# Interface mutations in a nanobody designed against a Chitinophagaceae T9SS type A sorting domain

The target was a T9SS type A sorting domain-containing protein from Chitinophagaceae, possibly a single domain of it, with the sequence: MVKVVRFYPNPASSFINFEFKETRLADFSFKVFNFIGKKVLEINNLTPRTVVNLNDYFRGVYIFQLTDRSGKVVESGKFQVVK

The starting design was a 116-residue nanobody (VHH): EVQLVESGGGLVQAGGSLGLSCSASGLNVSNYNTGWYRQAPGKQREFVARIFPLGITVYADTVKGRFTISRDNAKNTVYLQMNSLKPEDTAVYYCSSISVNDKEYWGQGTLVTVSS

Modelled complex:
């Protein structure tokens, strides 16, 4: 399967980029969870590129999920915030 | 109605191994953030491990390399394999599952006692 989500840098310190290689972005939502599984970011109107400011994030592991209209997680990945 | 039922707890010697199970009903573990917490007597509940959809896993530093979380989607069950157990691992272990809407579900816990 071709990955839709590119993310960098990883580890990240002050910001992280999320790029979406998908032409029908309206069919997807994007969420980020902290390591205990609590949602810290939700984007329901995706653009091809989003920059997320990490200054208010605690250091640690975060998980992103790309979800289709049915609520199924179709892509997921892990990134680390360092301070 | 969502229910999480833990099983597999018991008494084990230090250095030994034990496998825990969390059987779920009312939700599909393949699409939830399901994991394990533990609480030792007199201590706060602490995170142990979590498995996310598509097999992404996260572990507490204190258990990395010794514990393995896994999921069997056909049985709707999440497992915690615990190896190289230490007395410090003695606790009640709780299964937790979190929906995309931050609704948390918890089991009643299973006791693990590690003797020296």
């Amino acid at each position: 399967m071709v990955k839709v989500v590119r993310f960098y840098p990883n580890p990240a310190s002050s910001f992280i980029n999320f790029e979406f290689k998908e032409t029908r972005l309206a069919d997807f939502s994007f969420k980020v969870f902290n390591f205990i599984g609590k949602k810290v970011l939700e984007i329901n109107n995706l653009t091809p590129r989003t920059v997320v400011n990490l200054n208010d994030y605690f250091r640690g592991v975060y998980i992103f999920q790309l979800t289709d209209r049915s609520g199924k997680v179709v892509e997921s990945g892990k990134f680390q915030v360092v301070k | 109605e969502v229910q999480l039922v833990e099983s597999g707890g018991g008494l084990v010697q230090a250095g030994g191994s034990l496998g825990l199970s969390c059987s779920a009903s009312g939700l599909n573990v393949s699409n939830y953030n399901t994991g394990w917490y533990r609480q030792a007597p007199g201590k706060q509940r602490e995170f142990v491990a979590r498995i996310f959809p598509l097999g992404i896993t996260v572990y507490a530093d204190t258990v990395k390399g010794r514990f393995t979380i896994s999921r069997d989607n056909a049985k709707n069950t999440v497992y915690l394999q615990m190896n190289s157990l230490k007395p410090e691992d003695t606790a009640v272990y709780y299964c937790s599952s979190i929906s995309v809407n931050d609704k948390e579900y918890w089991g009643q816990g299973t006791l693990v006692t590690v003797s020296s």

Residues are numbered sequentially along each chain, without an antibody numbering scheme. The site comprised a target loop, F35 to K39, and a neighbouring, largely strand-based surface including I63, Q65 and V73 to K78. The nanobody's CDR2 spanned both regions, CDR1 reached Q65 and V73, and CDR3 lay along the loop.

All structures and binding effects were computed from modelled complexes, and none was measured. Each variant was made from, and compared with, the best design up to that point, termed the reference.

## N33F

Binder N33, in CDR1, formed a hydrogen bond with target Q65. With N33F, the design was predicted to outperform the starting nanobody, and it became the reference. The new ring lay against target F33, G37 and Q65, while binder N31 lost its hydrogen bonds to the target backbone. Burying an aromatic surface probably outweighed the polar contacts given up.

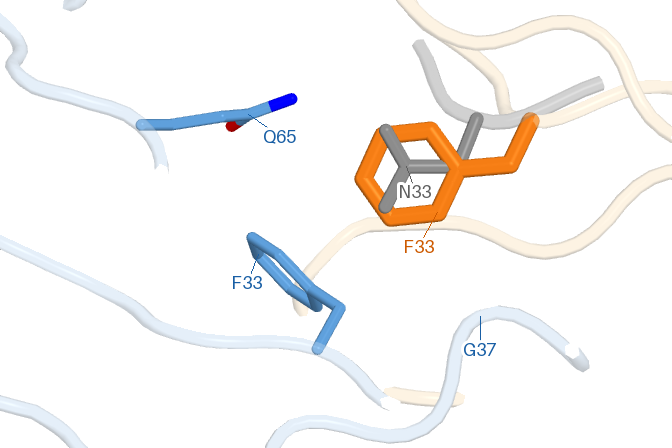
The N33F mutation beside target F33, G37 and Q65, with the old side chain in gray, the new one in orange and target residues in blue. Dashes in these pictures mark polar contacts in a single prediction; some don't hold up in repeat predictions, and the text doesn't count them.

## F52S

In CDR2, binder F52 rested against target F35, G37 and I63. The F52S variant was predicted to be a much weaker binder than the reference. No reliable complex could be modelled, plausibly because serine left the space over G37 and I63 unfilled.

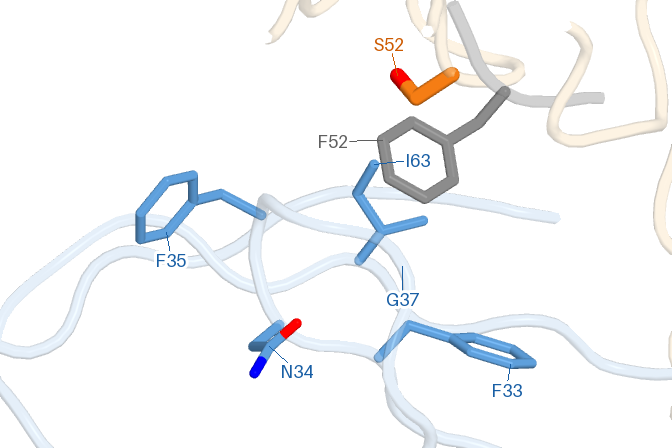
F52S with target F33, N34, F35, G37 and I63.

## F33A

F33A removed the binder ring that contacted target F33, G37 and Q65. This variant was predicted to bind less strongly. Alanine kept no consistent contact with the target, supporting the inference that the ring itself had been responsible for the earlier gain.

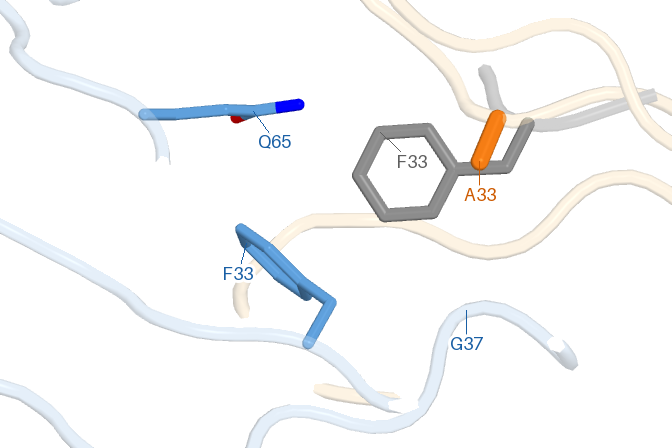
Binder mutation F33A near target F33, G37 and Q65.

## I56L

Binder I56, in CDR2, touched target I63, S76 and K78. Introduced into the reference, I56L severely impaired predicted binding, and the variant had no dependable docked position. Leucine differs from isoleucine only in its branching, and the contacts did not explain so large an effect.

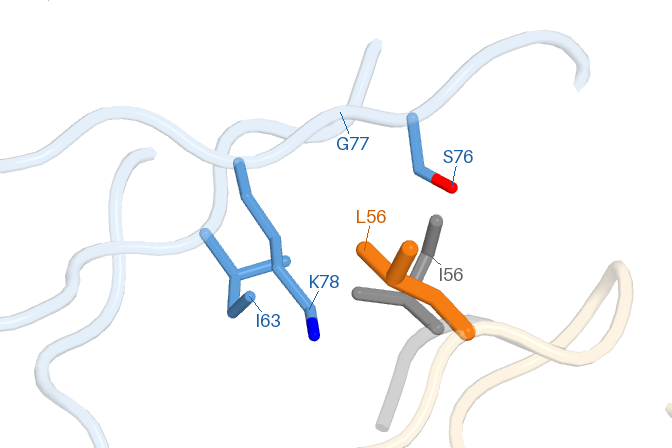
I56L with target I63, S76, G77 and K78.

## L54I

Binder L54, also in CDR2, lay across target V73, E75 and S76. L54I made the nanobody adhere far less well in the prediction. No binding geometry was established with confidence. As hydrophobicity was preserved, the shape of the side chain was the likelier cause.

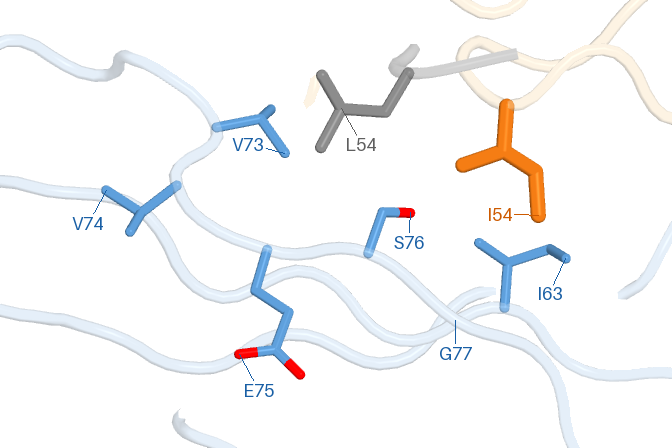
L54I alongside target I63 and V73 to G77.

## F33P

F33P put proline in place of the binder ring that met target F33, G37 and Q65. The reference was predicted to remain the better binder by a wide margin. Proline reached only G37, and binder I98 lost contact with target K38. Beyond removing the ring, proline may have distorted the CDR1 backbone, which would explain why it fared worse than alanine.

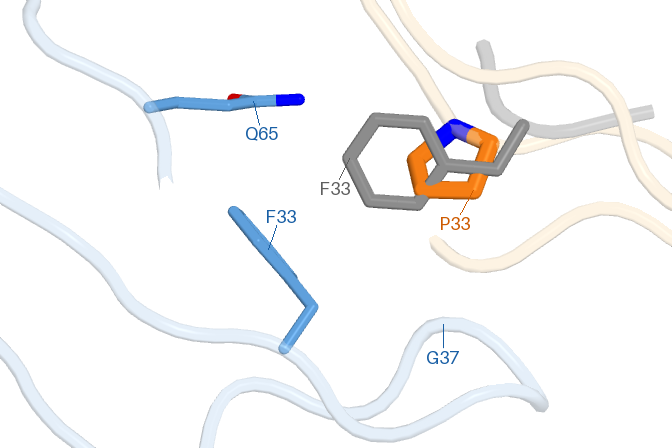
Binder mutation F33P near target F33, G37 and Q65.

## R50G

Binder R50, in CDR2, donated hydrogen bonds to the backbone of target F35 and I36 and leaned against I36. The R50G variant was computed to be much the weaker binder, with no credible bound arrangement. Glycine could supply neither the hydrogen bonds nor the packing, suggesting that arginine anchored the target loop.

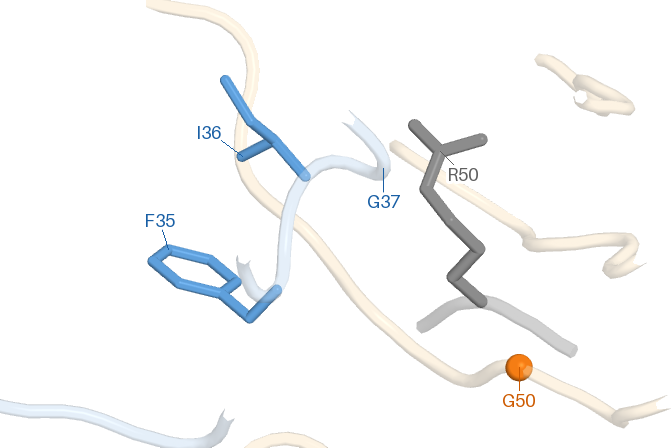
R50G beside target F35, I36 and G37.

## F52N

F52N substituted an amide for the binder ring adjoining target F35, G37 and I63. The variant was expected to bind far less strongly, and its placement on the target was uncertain. Like serine, asparagine was presumably too small and polar to cover this nonpolar patch.

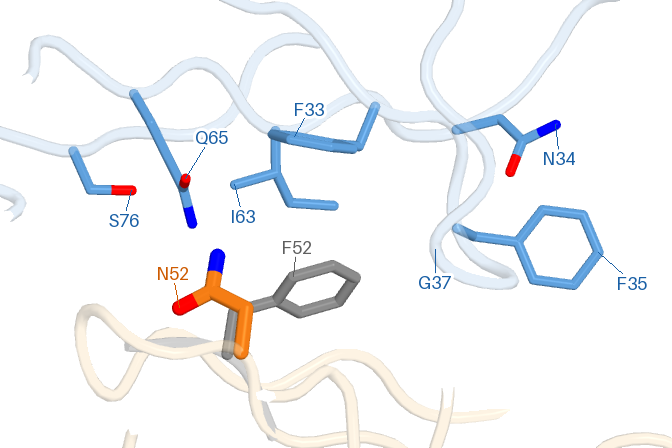
F52N laid onto the reference pose, with target residues including F35, G37 and I63.

## L54Y

L54Y placed tyrosine where the binder's leucine met target V73, E75 and S76. The mutation greatly reduced predicted binding and yielded no trustworthy complex. A long, rigid ring may have fitted poorly on a surface that suited leucine.

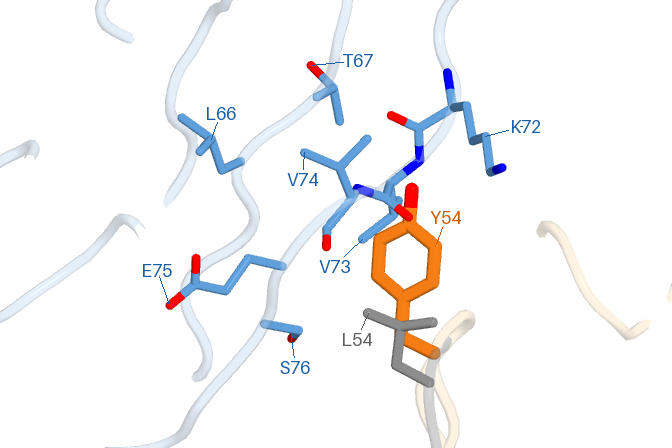
L54Y laid onto the reference pose, with target L66, T67 and K72 to S76.

## L54P

L54P replaced the same binder leucine, with its contacts to target V73, E75 and S76. The modelled nanobody held the target much less well. Proline only grazed S76, and the adjacent binder P53 lost contact with V73. Together, the three substitutions implied a need for leucine's particular reach and shape.

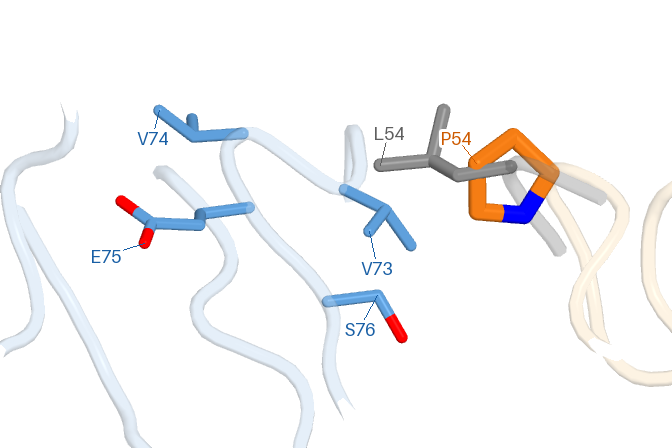
L54P beside target V73, V74, E75 and S76.

## I98N

Binder I98, in CDR3, was packed against target G37 and K38. Against I98N, the reference was predicted to be by far the better binder. Asparagine made only marginal contact with G37, and binder D102 lost its contacts with K38 and K39. The hydrophobic side chain had probably helped to seat CDR3 on the loop.

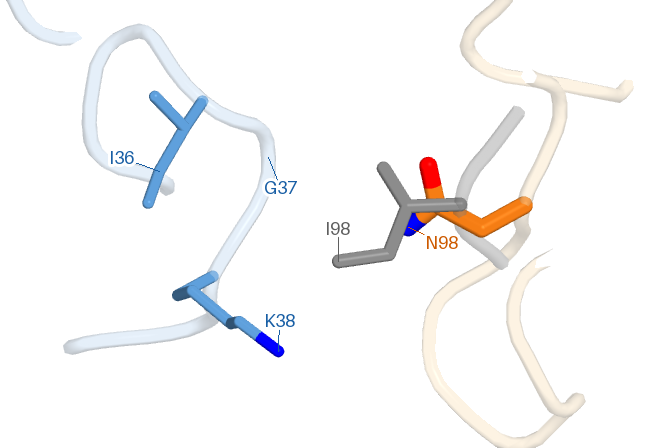
I98N with target I36, G37 and K38.

## P53T

Binder P53, in CDR2, touched target V73. The P53T variant was predicted to be the stronger binder and became the reference, which now carried N33F/P53T. Threonine formed a hydrogen bond with target Q65, although binder R50 lost its bond to the F35 backbone. The gain plausibly came from giving Q65 a polar partner again, a role that N33 had filled in the starting design.

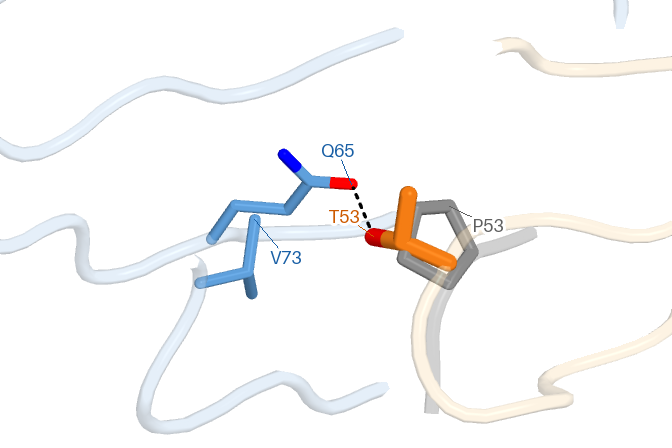
P53T between target Q65 and V73.

## R50Y

In the new reference, binder R50 still lay against target I36 and hydrogen-bonded to its backbone. The R50Y variant was predicted to bind much more weakly, and no convincing complex emerged. Bulk alone seemed insufficient, since tyrosine lacks arginine's flexibility and multiple hydrogen-bond donors.

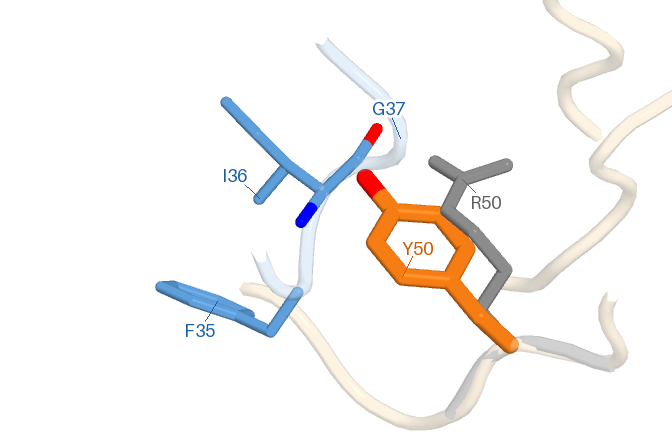
R50Y laid onto the reference pose, with target F35, I36 and G37.

## R50D

R50D exchanged the binder arginine that engaged target I36 for a short, acidic residue. The mutation sharply impaired predicted binding, leaving the docking unresolved. A carboxylate cannot donate hydrogen bonds to backbone carbonyls, so this result, like those for glycine and tyrosine, pointed to a need for a long, flexible donor.

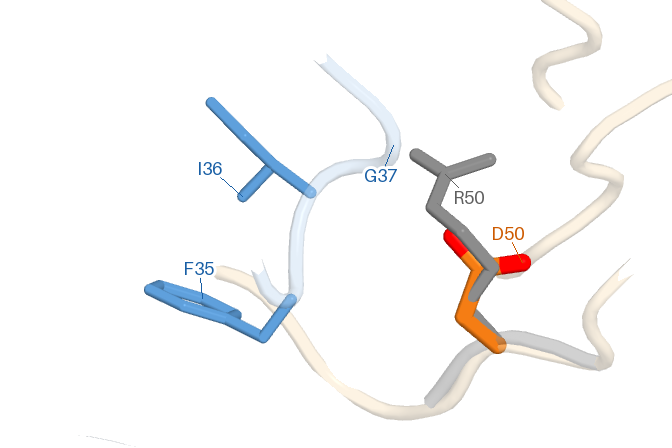
R50D laid onto the reference pose, with target F35, I36 and G37.

## V100D

Binder V100, in CDR3, contacted target F33. V100D gave the nanobody a firmer predicted hold on the target and was carried into the reference, now N33F/P53T/V100D. Aspartate retained the F33 contact and added a salt bridge to target K31, while binder N101 gained a hydrogen bond to K39. Charge complementarity with this lysine-rich edge of the site was the likely reason.

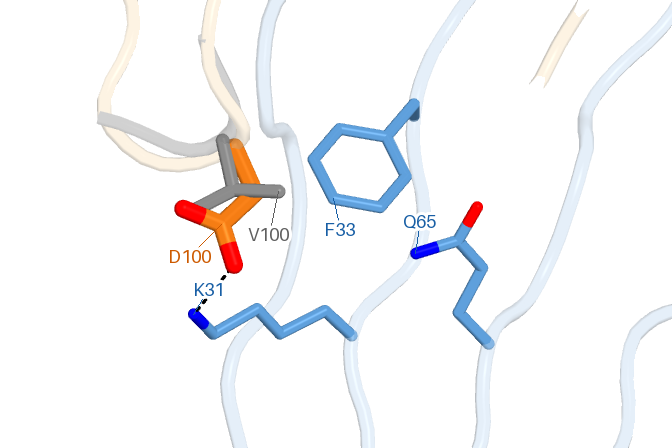
V100D with target K31, F33 and Q65.

## F52M

Binder F52 now contacted target G37 and I63. With F52M, the design was predicted to fall far short of the reference, and no reliable binding mode was found. Methionine is sizeable and hydrophobic, so the position apparently required a flat, rigid ring as well as nonpolar bulk.

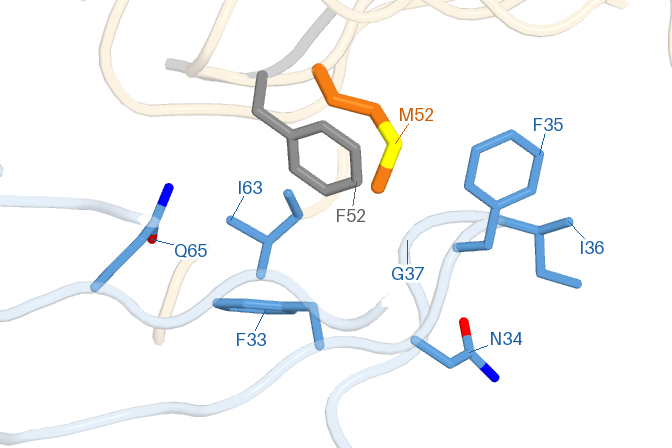
F52M with target F33 to G37, I63 and Q65.

## D102P

Binder D102, in CDR3, rested against target K38 and hydrogen-bonded to the backbone of K39. The D102P variant was the weaker binder in the prediction. Proline made no persistent target contact, and the bond from binder N101 to K39 disappeared. Lacking both a backbone NH and a polar side chain, proline probably loosened this part of CDR3.

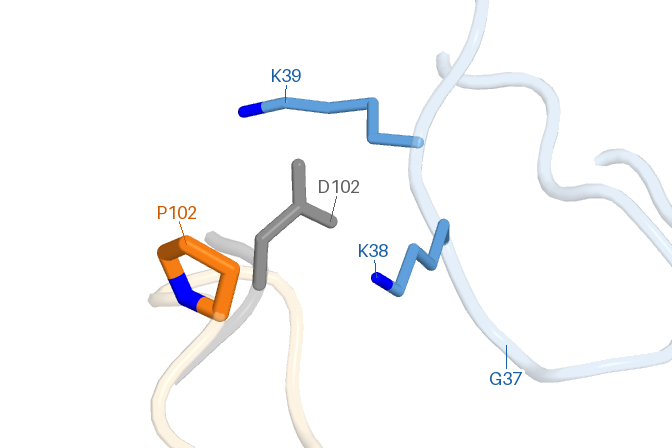
D102P beside target G37, K38 and K39.

## I56L in the N33F/P53T/V100D background

I56L was made again, with binder I56 now touching target I63, S76, G77 and K78. This time the variant was computed to bind about as strongly as the reference, and it was not adopted. Leucine kept all of these contacts except K78. The contrast with the earlier result suggested that the interface had become more tolerant, although the contributions of P53T and V100D could not be separated.

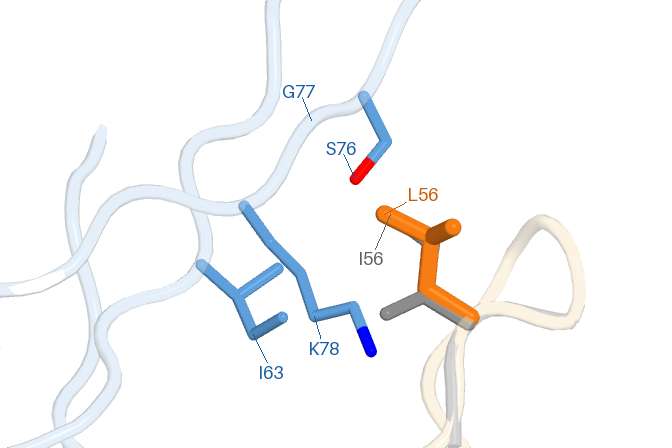
I56L in the later background, with target I63, S76, G77 and K78.

## F52Y

F52Y added a hydroxyl to the binder ring lying against target G37 and I63. The mutation left predicted binding essentially unchanged, and the reference was retained. Tyrosine preserved both contacts and formed hydrogen bonds to the backbone of target N34, F35 and G37. The ring seemed to be what mattered, and the new bonds may only have repaid the cost of desolvating the hydroxyl.

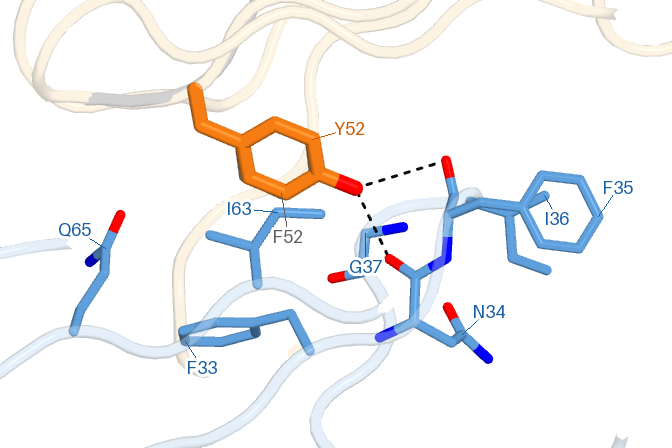
F52Y with target F33 to G37, I63 and Q65.

## The final design and the requirements of the site

The best design carried N33F/P53T/V100D. It was predicted to bind far better than the starting nanobody, through a confidently modelled interface, and had the sequence: EVQLVESGGGLVQAGGSLGLSCSASGLNVSNYFTGWYRQAPGKQREFVARIFTLGITVYADTVKGRFTISRDNAKNTVYLQMNSLKPEDTAVYYCSSISDNDKEYWGQGTLVTVSS

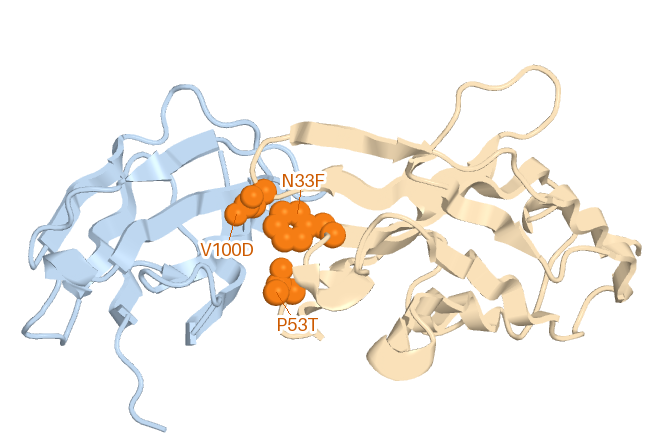
The final complex, with the target in pale blue, the binder in pale orange and the side chains that differ from the start as orange spheres.

At the centre of the site, the predictions favored aromatic rings around target G37: phenylalanine at binder position 33, facing target F33, and phenylalanine or tyrosine at 52, facing I63. Along the target loop, they favored arginine at binder position 50 to engage the I36 backbone and isoleucine at 98 against G37 and K38. Across target V73 to K78, they preferred leucine at 54 and a branched hydrophobic residue at 56, where isoleucine was the safer choice.

Around this core, the predictions favored matched polar partners: threonine at binder position 53 for target Q65, aspartate at 100 for K31, and aspartate at 102 beside K38 and K39. They disfavored non-aromatic residues at 33 and 52, proline at 33, 54 and 102, a polar amide at 98, and every replacement tried for R50 and L54.